The target is a transposase from Actinomycetes, possibly a single domain of it: MTLTTTRISPDWPCQVKTPGSYDWERSAAKWLRELVPARYASYPALIRHPVLLARHAQIQVQQEIRVARTALQTARADLPGLGLPESVIEHTIKLYAAEVLQLQHIARSVRAVSQALVEHNAGR

The starting design is a 64-residue minibinder: LGELQKAAMAAYEKLKADPTPKNRKEAKRLLINFVDAVFTSNDPEKERLYEEGVKLHEAIDRVQ

Backbone model:
Amino acid sequence: MTLTTTRISPDWPCQVKTPGSYDWERSAAKWLRELVPARYASYPALIRHPVLLARHAQIQVQQEIRVARTALQTARADLPGLGLPESVIEHTIKLYAAEVLQLQHIARSVRAVSQALVEHNAGR
Amino acid sequence: LGELQKAAMAAYEKLKADPTPKNRKEAKRLLINFVDAVFTSNDPEKERLYEEGVKLHEAIDRVQ
């Protein structure tokens, strides 16, 4: 990829600098750290090696999708038993539906960043 | 369920013809309604319909 003329992936996250810019790997790591539980984000190996952080973030986001789908699938059966108004139940269900879609978008962005990090490591 | 999917698709076509923030928000709103309905249903096709919803969400985001 020529860095001066090539368009980046449409899934590339806006929080991460364009690949090949001077500080793009640091910006990638900063964004990826926000996607994992804080205890993993502080592990020295993951801090030093953004490709490991990206791999963990892929796994993390896939688990969050599973959780959000389960929450959405069970919501209409479970939420009325909590004594909540119908408007709160409806709003909550729409939040889970939106979250599932947003997490799928985040997963594509993590894959794009992960691929770029892998290619950079392979090219030294 | 078919009606909700058709509504989301129609909003996507309108967005392609007229790419405004308002039309994008409406397309996403209708898509969220469809995804809600997919997961509320006992449709044996729910996984396929969900995947179609995810692809439509991608398409909506990519409209210039």

The site is mostly helical. Target residues L72, I93, A97, A98, V100 and L101 offer nonpolar surface, Q73, Q104 and H105 offer hydrogen bonds, and R69, R76, K94 and R108 supply positive charge. A target loop adds P10 and D11. The binder meets this surface with its second and third helices.

Every statement about binding rests on a computed assessment of the interface, and the structures too are modelled rather than measured. Each design makes its swaps in the baseline, the best binder so far, and is compared with it.

## Design 1: F39→L and H57→N

In the binder's second helix, F39 rests against target R69, L72 and Q73. In its third, H57 lies against target L101. With both swapped, predicted binding is much stronger, and this design becomes the baseline.

L39 still meets R69 and L72 and has a backbone hydrogen bond to Q73, while N57 stays against L101. Binder V35 loses target A97, and binder T40 loses its hydrogen bond to target R76. Smaller side chains may let the helices settle more comfortably, but the contacts do not explain so large a gain, and neither swap can be credited alone.

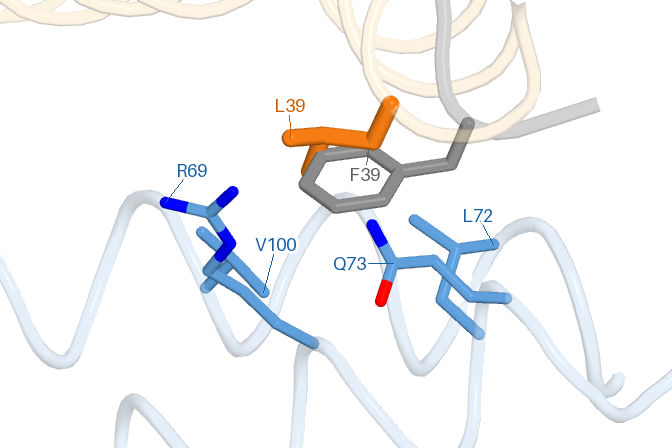
F39→L beside target R69, L72, Q73 and V100, with the old side chain in gray, the new one in orange and target residues in blue. Dashes in these pictures mark polar contacts in a single prediction; the discussion ignores those that don't recur across predictions.

## Design 2: D36→V

D36, in the binder's second helix, forms salt bridges with target R76 and K94. Valine here leaves predicted binding about the same, and the swap is not kept.

V36 lies against target I93 and K94. Binder I32 reaches target A97 and binder T40 regains its hydrogen bond to R76, while binder N33 loses its bond to K94. The new contacts seem to repay roughly what the lost ones provided.

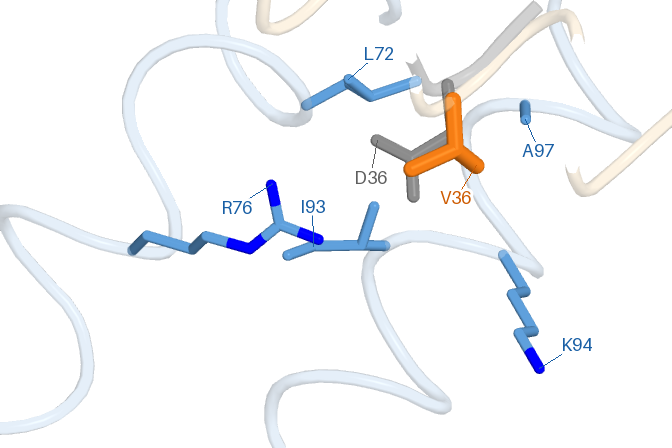
D36→V among target L72, R76, I93, K94 and A97.

## Design 3: D43→S

D43 sits in a binder loop and has no lasting contact with the target. Predicted binding is essentially unchanged with serine, so the baseline stands. S43 finds no partner either, which probably explains why removing the charge matters so little.

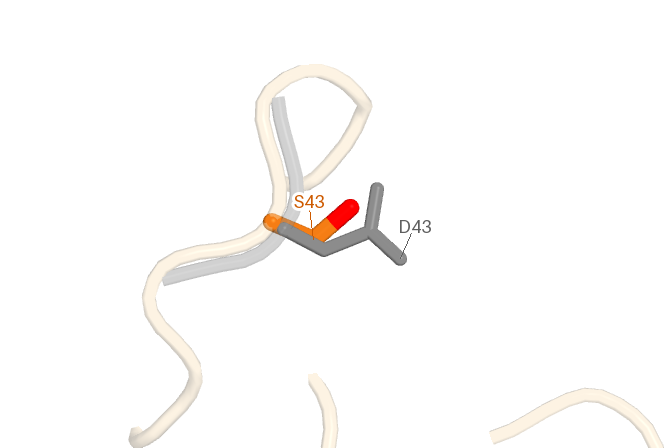
D43→S, with no target residue near enough to be drawn.

## Design 4: K55→E

This swap reverses a charge on the binder's third helix, where K55 has no regular partner on the target. The result is stronger predicted binding, and E55 joins the baseline.

The glutamate forms a salt bridge with target R108. The likely benefit is that a positive side chain near an arginine gives way to one that attracts it.

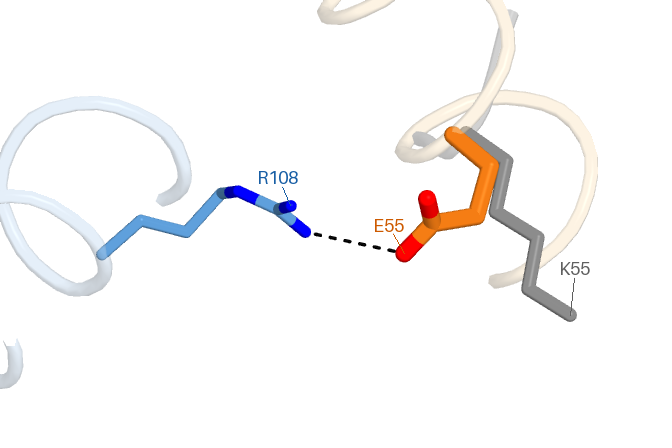
K55→E beside target R108.

## Design 5: E47→Y and V54→W

Both swaps place aromatic rings on the binder's third helix, where E47 forms a salt bridge with target R69 and V54 touches target Q104. Predicted binding is much weaker, and neither is kept.

The binder cannot be placed reliably on the target, so its new contacts are unknown. Tyrosine lacks the charge that pairs with R69, and tryptophan may be too large for the space valine fills. Either or both could be responsible.

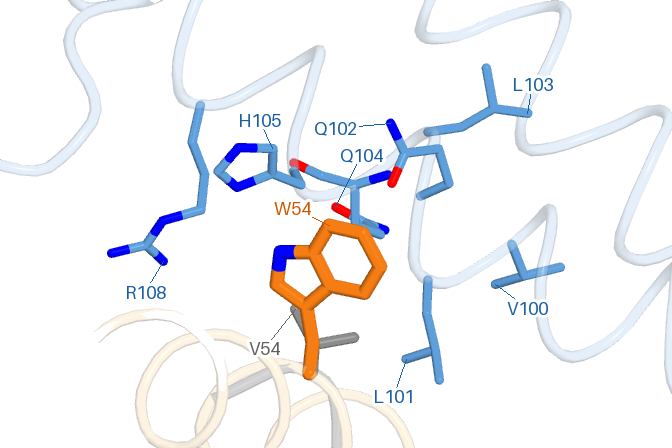
V54→W, laid onto the baseline's pose, with target V100, L101, Q102, L103, Q104, H105 and R108.

## Design 6: E47→P and E58→R

Binder E47 pairs with target R69. Farther along the third helix, E58 lies against target H105 and R108, with a hydrogen bond to the first and a salt bridge to the second, though it is also near the negative charge of target D11. The two swaps give much weaker predicted binding and are dropped.

P47 makes no sustained contact. R58 forms a salt bridge with D11 but now presses a positive charge against R108, and binder L39 gains target V100. Two lost arginine pairings, the new repulsion and proline's tendency to disturb helices are all plausible costs.

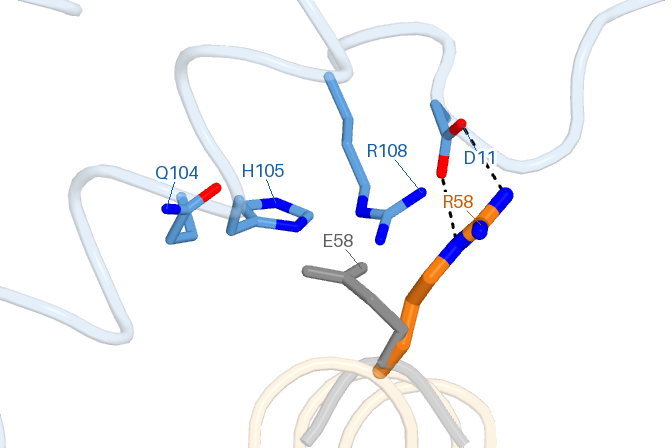
E58→R among target D11, Q104, H105 and R108.

## Design 7: E47→D and Y50→L

One swap shortens the binder acid that pairs with target R69. The other replaces Y50, a helical turn away, which rests on target R69 and V100 and hydrogen-bonds to Q104. Predicted binding comes out weaker, leaving the baseline in place.

D47 keeps the salt bridge, but L50 only grazes the tyrosine's partners. Binder V35, L39 and T40 gain contacts with target A97, V100 and R76, respectively, without making up the difference. Loss of the ring and hydroxyl is the likelier cause, although the shorter acid may contribute.

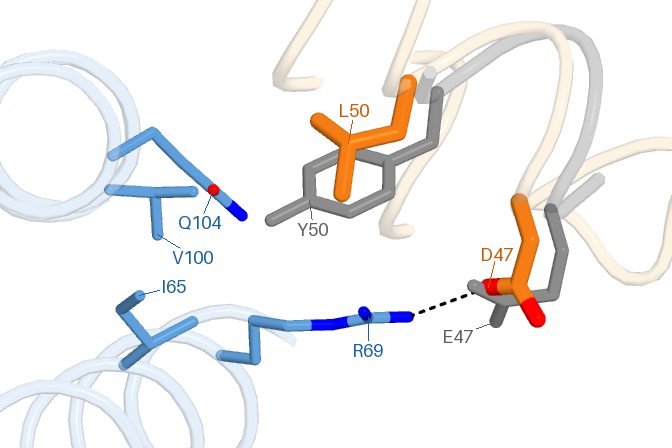
Y50→L and E47→D with target I65, R69, V100 and Q104.

## Design 8: L31→Y and V54→S

L31, on the binder's second helix, touches target L101, while V54, on its third, touches target Q104. Together the swaps make predicted binding much weaker, and both are set aside.

The modelled complex is too uncertain for its contacts to be read. Tyrosine might crowd L101, and serine offers less nonpolar surface than valine, but the two effects cannot be separated.

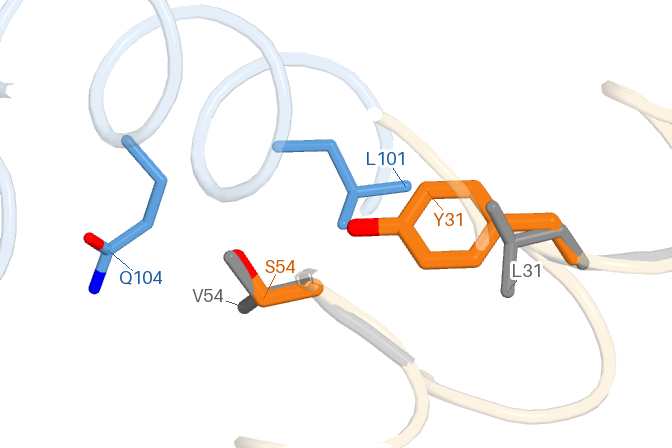
V54→S and L31→Y, laid onto the baseline's pose, with target L101 and Q104.

## Design 9: D36→V and D61→R

Valine again replaces binder D36, the salt-bridge partner of target R76 and K94. Arginine replaces D61, which only brushes target H105 from near the end of the third helix. Predicted binding is stronger, and both swaps enter the baseline.

R61 lies against H105 and hydrogen-bonds to it. As before, V36 meets target I93 and K94, binder I32 gains target A97, and binder N33 loses its bond to K94. Because D36→V alone makes little difference on an earlier baseline, the gain probably comes from R61, whose long side chain reaches a partner that aspartate hardly can.

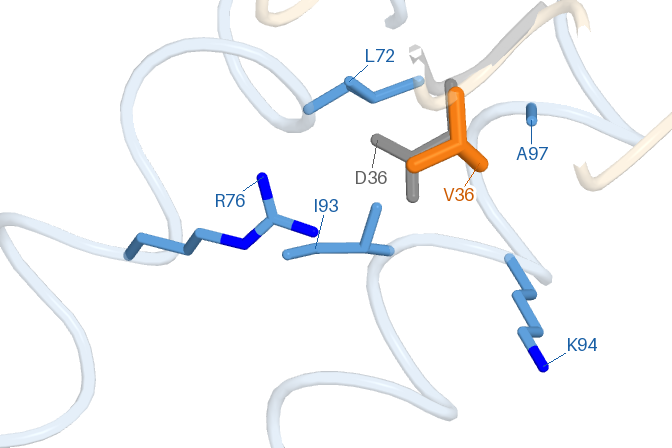
D36→V with target L72, R76, I93, K94 and A97.

## Design 10: N33→Y and E58→N

Binder N33, in the second helix, now has only a glancing contact with target K94. Binder E58 still engages target H105 and R108, close to D11. Weaker predicted binding follows from this pair, so it is not carried forward.

Y33 settles against K94. N58 still touches R108 but has neither the salt bridge nor the contacts with H105. Those losses appear to outweigh any relief from repulsion by D11, though a cost from the tyrosine cannot be excluded.

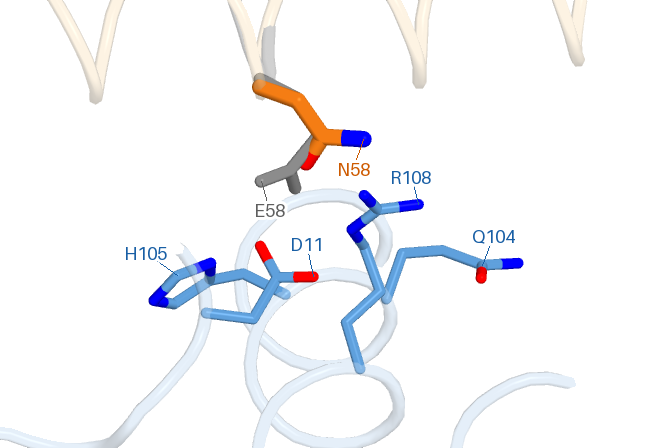
E58→N among target D11, Q104, H105 and R108.

## Design 11: I32→V

I32, in the binder's second helix, covers target K94, A97 and A98. Trimming it to valine hardly moves predicted binding, and the baseline keeps isoleucine. V32 holds K94 and A98 but no longer reaches A97, which suggests that this contact is worth little by itself.

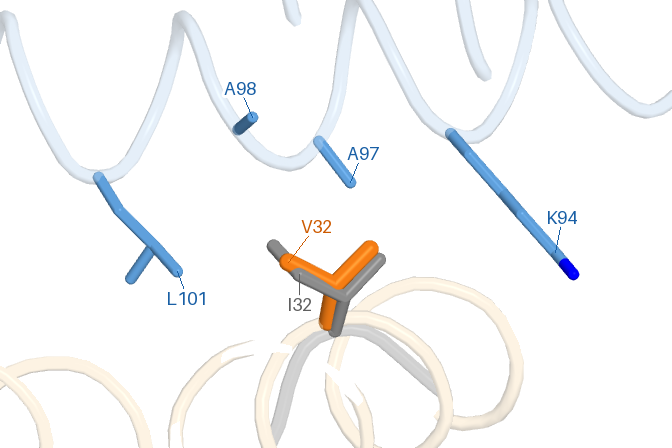
I32→V beside target K94, A97, A98 and L101.

## Design 12: T40→V and Y50→R

Binder T40 hydrogen-bonds to target R76 from the second helix, and binder Y50 engages target R69, V100 and Q104. With these swaps, predicted binding is much weaker, and the baseline is retained.

V40 has no hydroxyl and only skims target L72 and R76. R50 gives up the tyrosine's contacts and brings a positive charge close to R69, while binder L39 shifts from R69 to V100. Repulsion on top of lost hydrogen bonds and packing could account for the size of the drop.

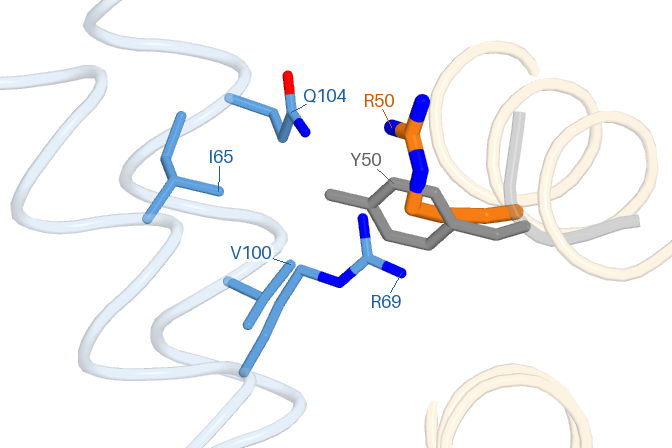
Y50→R among target I65, R69, V100 and Q104.

## Design 13: Y50→D and G53→A

An acid replaces binder Y50, the partner of target R69, V100 and Q104. Nearby on the third helix, G53, which scarcely reaches target L101, gains a methyl group. Predicted binding is weaker, and neither swap stays.

D50 forms a salt bridge with R69, but binder E47 loses its own. A53 remains marginal to L101, and binder V35 regains target A97. The new acid seems merely to take over an existing pairing, at the price of the ring's contacts.

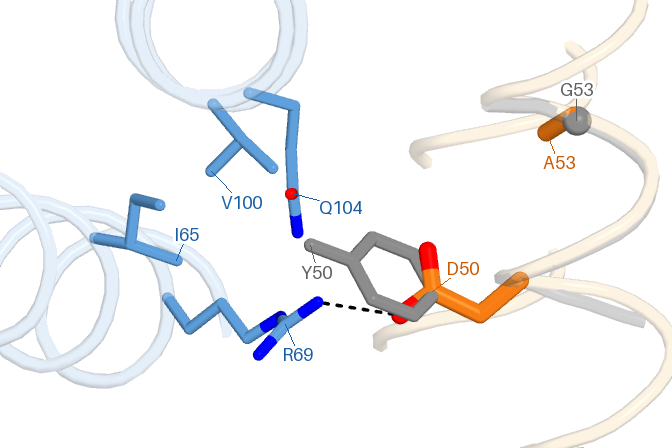
Y50→D and G53→A with target I65, R69, V100 and Q104.

## Design 14: V36→W

Binder V36 sits against target I93 and K94. Enlarging it to tryptophan weakens predicted binding, so valine remains.

W36 keeps both partners and also reaches target E90, but binder I32 loses target A97. That contact seems dispensable in design 11, so its loss here may be a sign that the bulky ring changes how the helix sits.

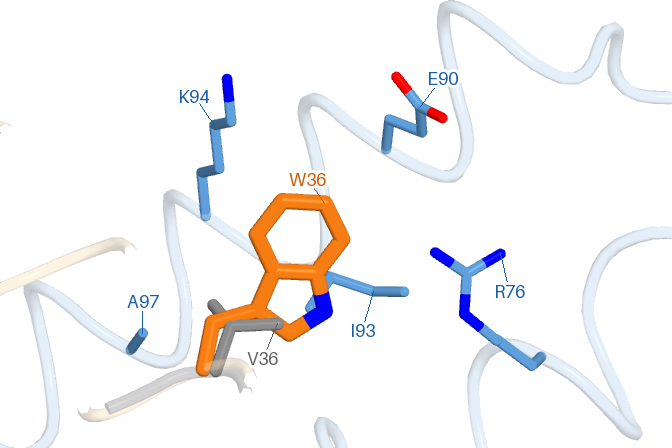
V36→W among target R76, E90, I93, K94 and A97.

## Design 15: N57→V

Binder N57 is a polar residue lying against the nonpolar target L101. With valine in its place, predicted binding is weaker, and the swap is not adopted.

V57 still touches L101, but binder L31 loses that residue and binder I32 loses target A97 and A98, while binder T40 comes to rest on target R76. Valine branches close to the backbone and may nudge the neighboring helix out of position.

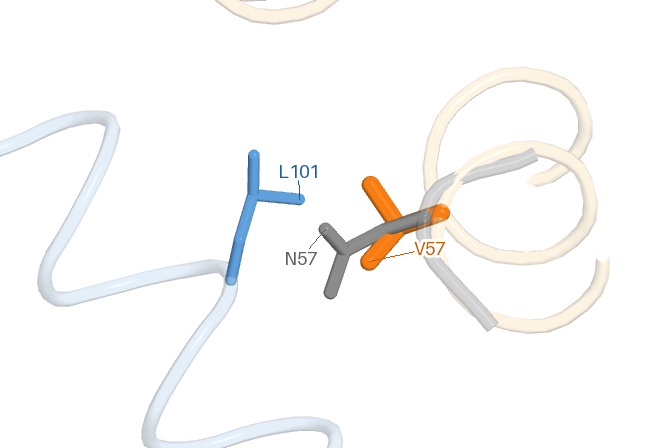
N57→V beside target L101.

## Design 16: N57→I

Isoleucine offers a larger nonpolar replacement for binder N57 against target L101. This design also has weaker predicted binding, and asparagine stays.

I57 keeps the L101 contact, while binder I32 loses target A97, too small a change to explain the result. Isoleucine and valine both branch at the beta carbon, so that shape may suit this position poorly.

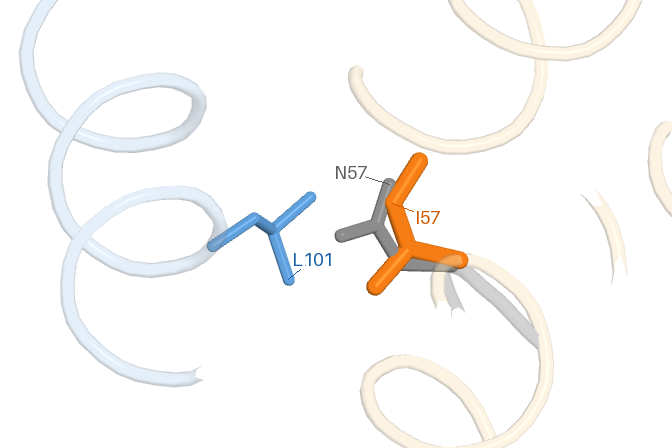
N57→I beside target L101.

## Design 17: K14→R and I32→V

K14, in the binder's first helix, has no consistent target contact, whereas binder I32 meets target K94, A97 and A98. Predicted binding stays about level, and the baseline is unchanged.

R14 does not engage the target, and V32 again gives up only A97. The result agrees with design 11 and suggests that both conservative swaps are tolerated.

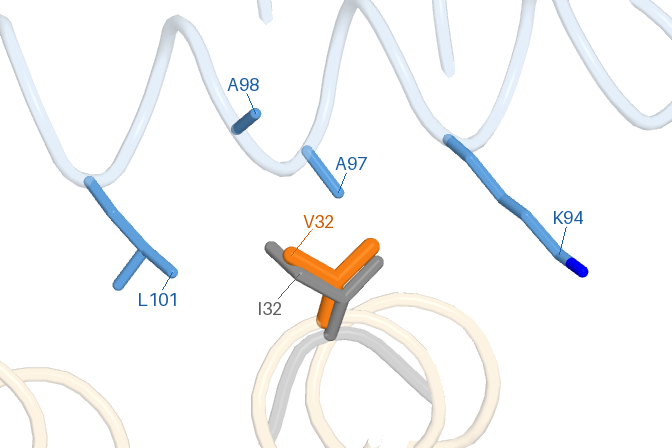
I32→V with target K94, A97, A98 and L101.

## The final binder and the site's preferences

Design 9 is the best overall, with this sequence: LGELQKAAMAAYEKLKADPTPKNRKEAKRLLINFVVAVLTSNDPEKERLYEEGVELNEAIRRVQ

It carries F39→L, H57→N, K55→E, D36→V and D61→R. Its predicted binding is much stronger than that of the starting design, and its interface is modelled with confidence.

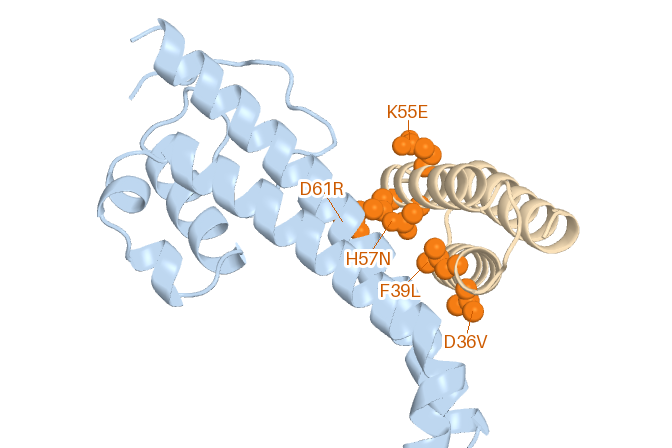
The whole final complex, with the target in pale blue, the binder in pale orange and the side chains that differ from the start as orange spheres.

On the binder's second helix, the predictions favor medium-sized nonpolar side chains. L31, I32, V35 and V36 cover the target stretch from I93 to L101, and L39 meets target R69 and L72, beside the hydrogen bond from T40 to target R76. Valine at binder position 32 and aspartate at 36 appear acceptable too.

On the third helix, they favor acids facing the target's arginines: E47 for R69, and E55 and E58 for R108. They also favor tyrosine at binder position 50, which combines packing with a hydrogen bond, compact valine at 54, asparagine at 57, and an arginine at 61 that reaches target H105. The evidence for positions 31, 39, 40, 47, 50, 54, 58 and 61 comes from paired swaps and is less direct.

The predictions argue against tryptophan at binder position 36 and beta-branched nonpolar residues at 57. More tentatively, they disfavor large rings at 31 and 54, loss of the tyrosine at 50, and positive charge directed at target R69 or R108.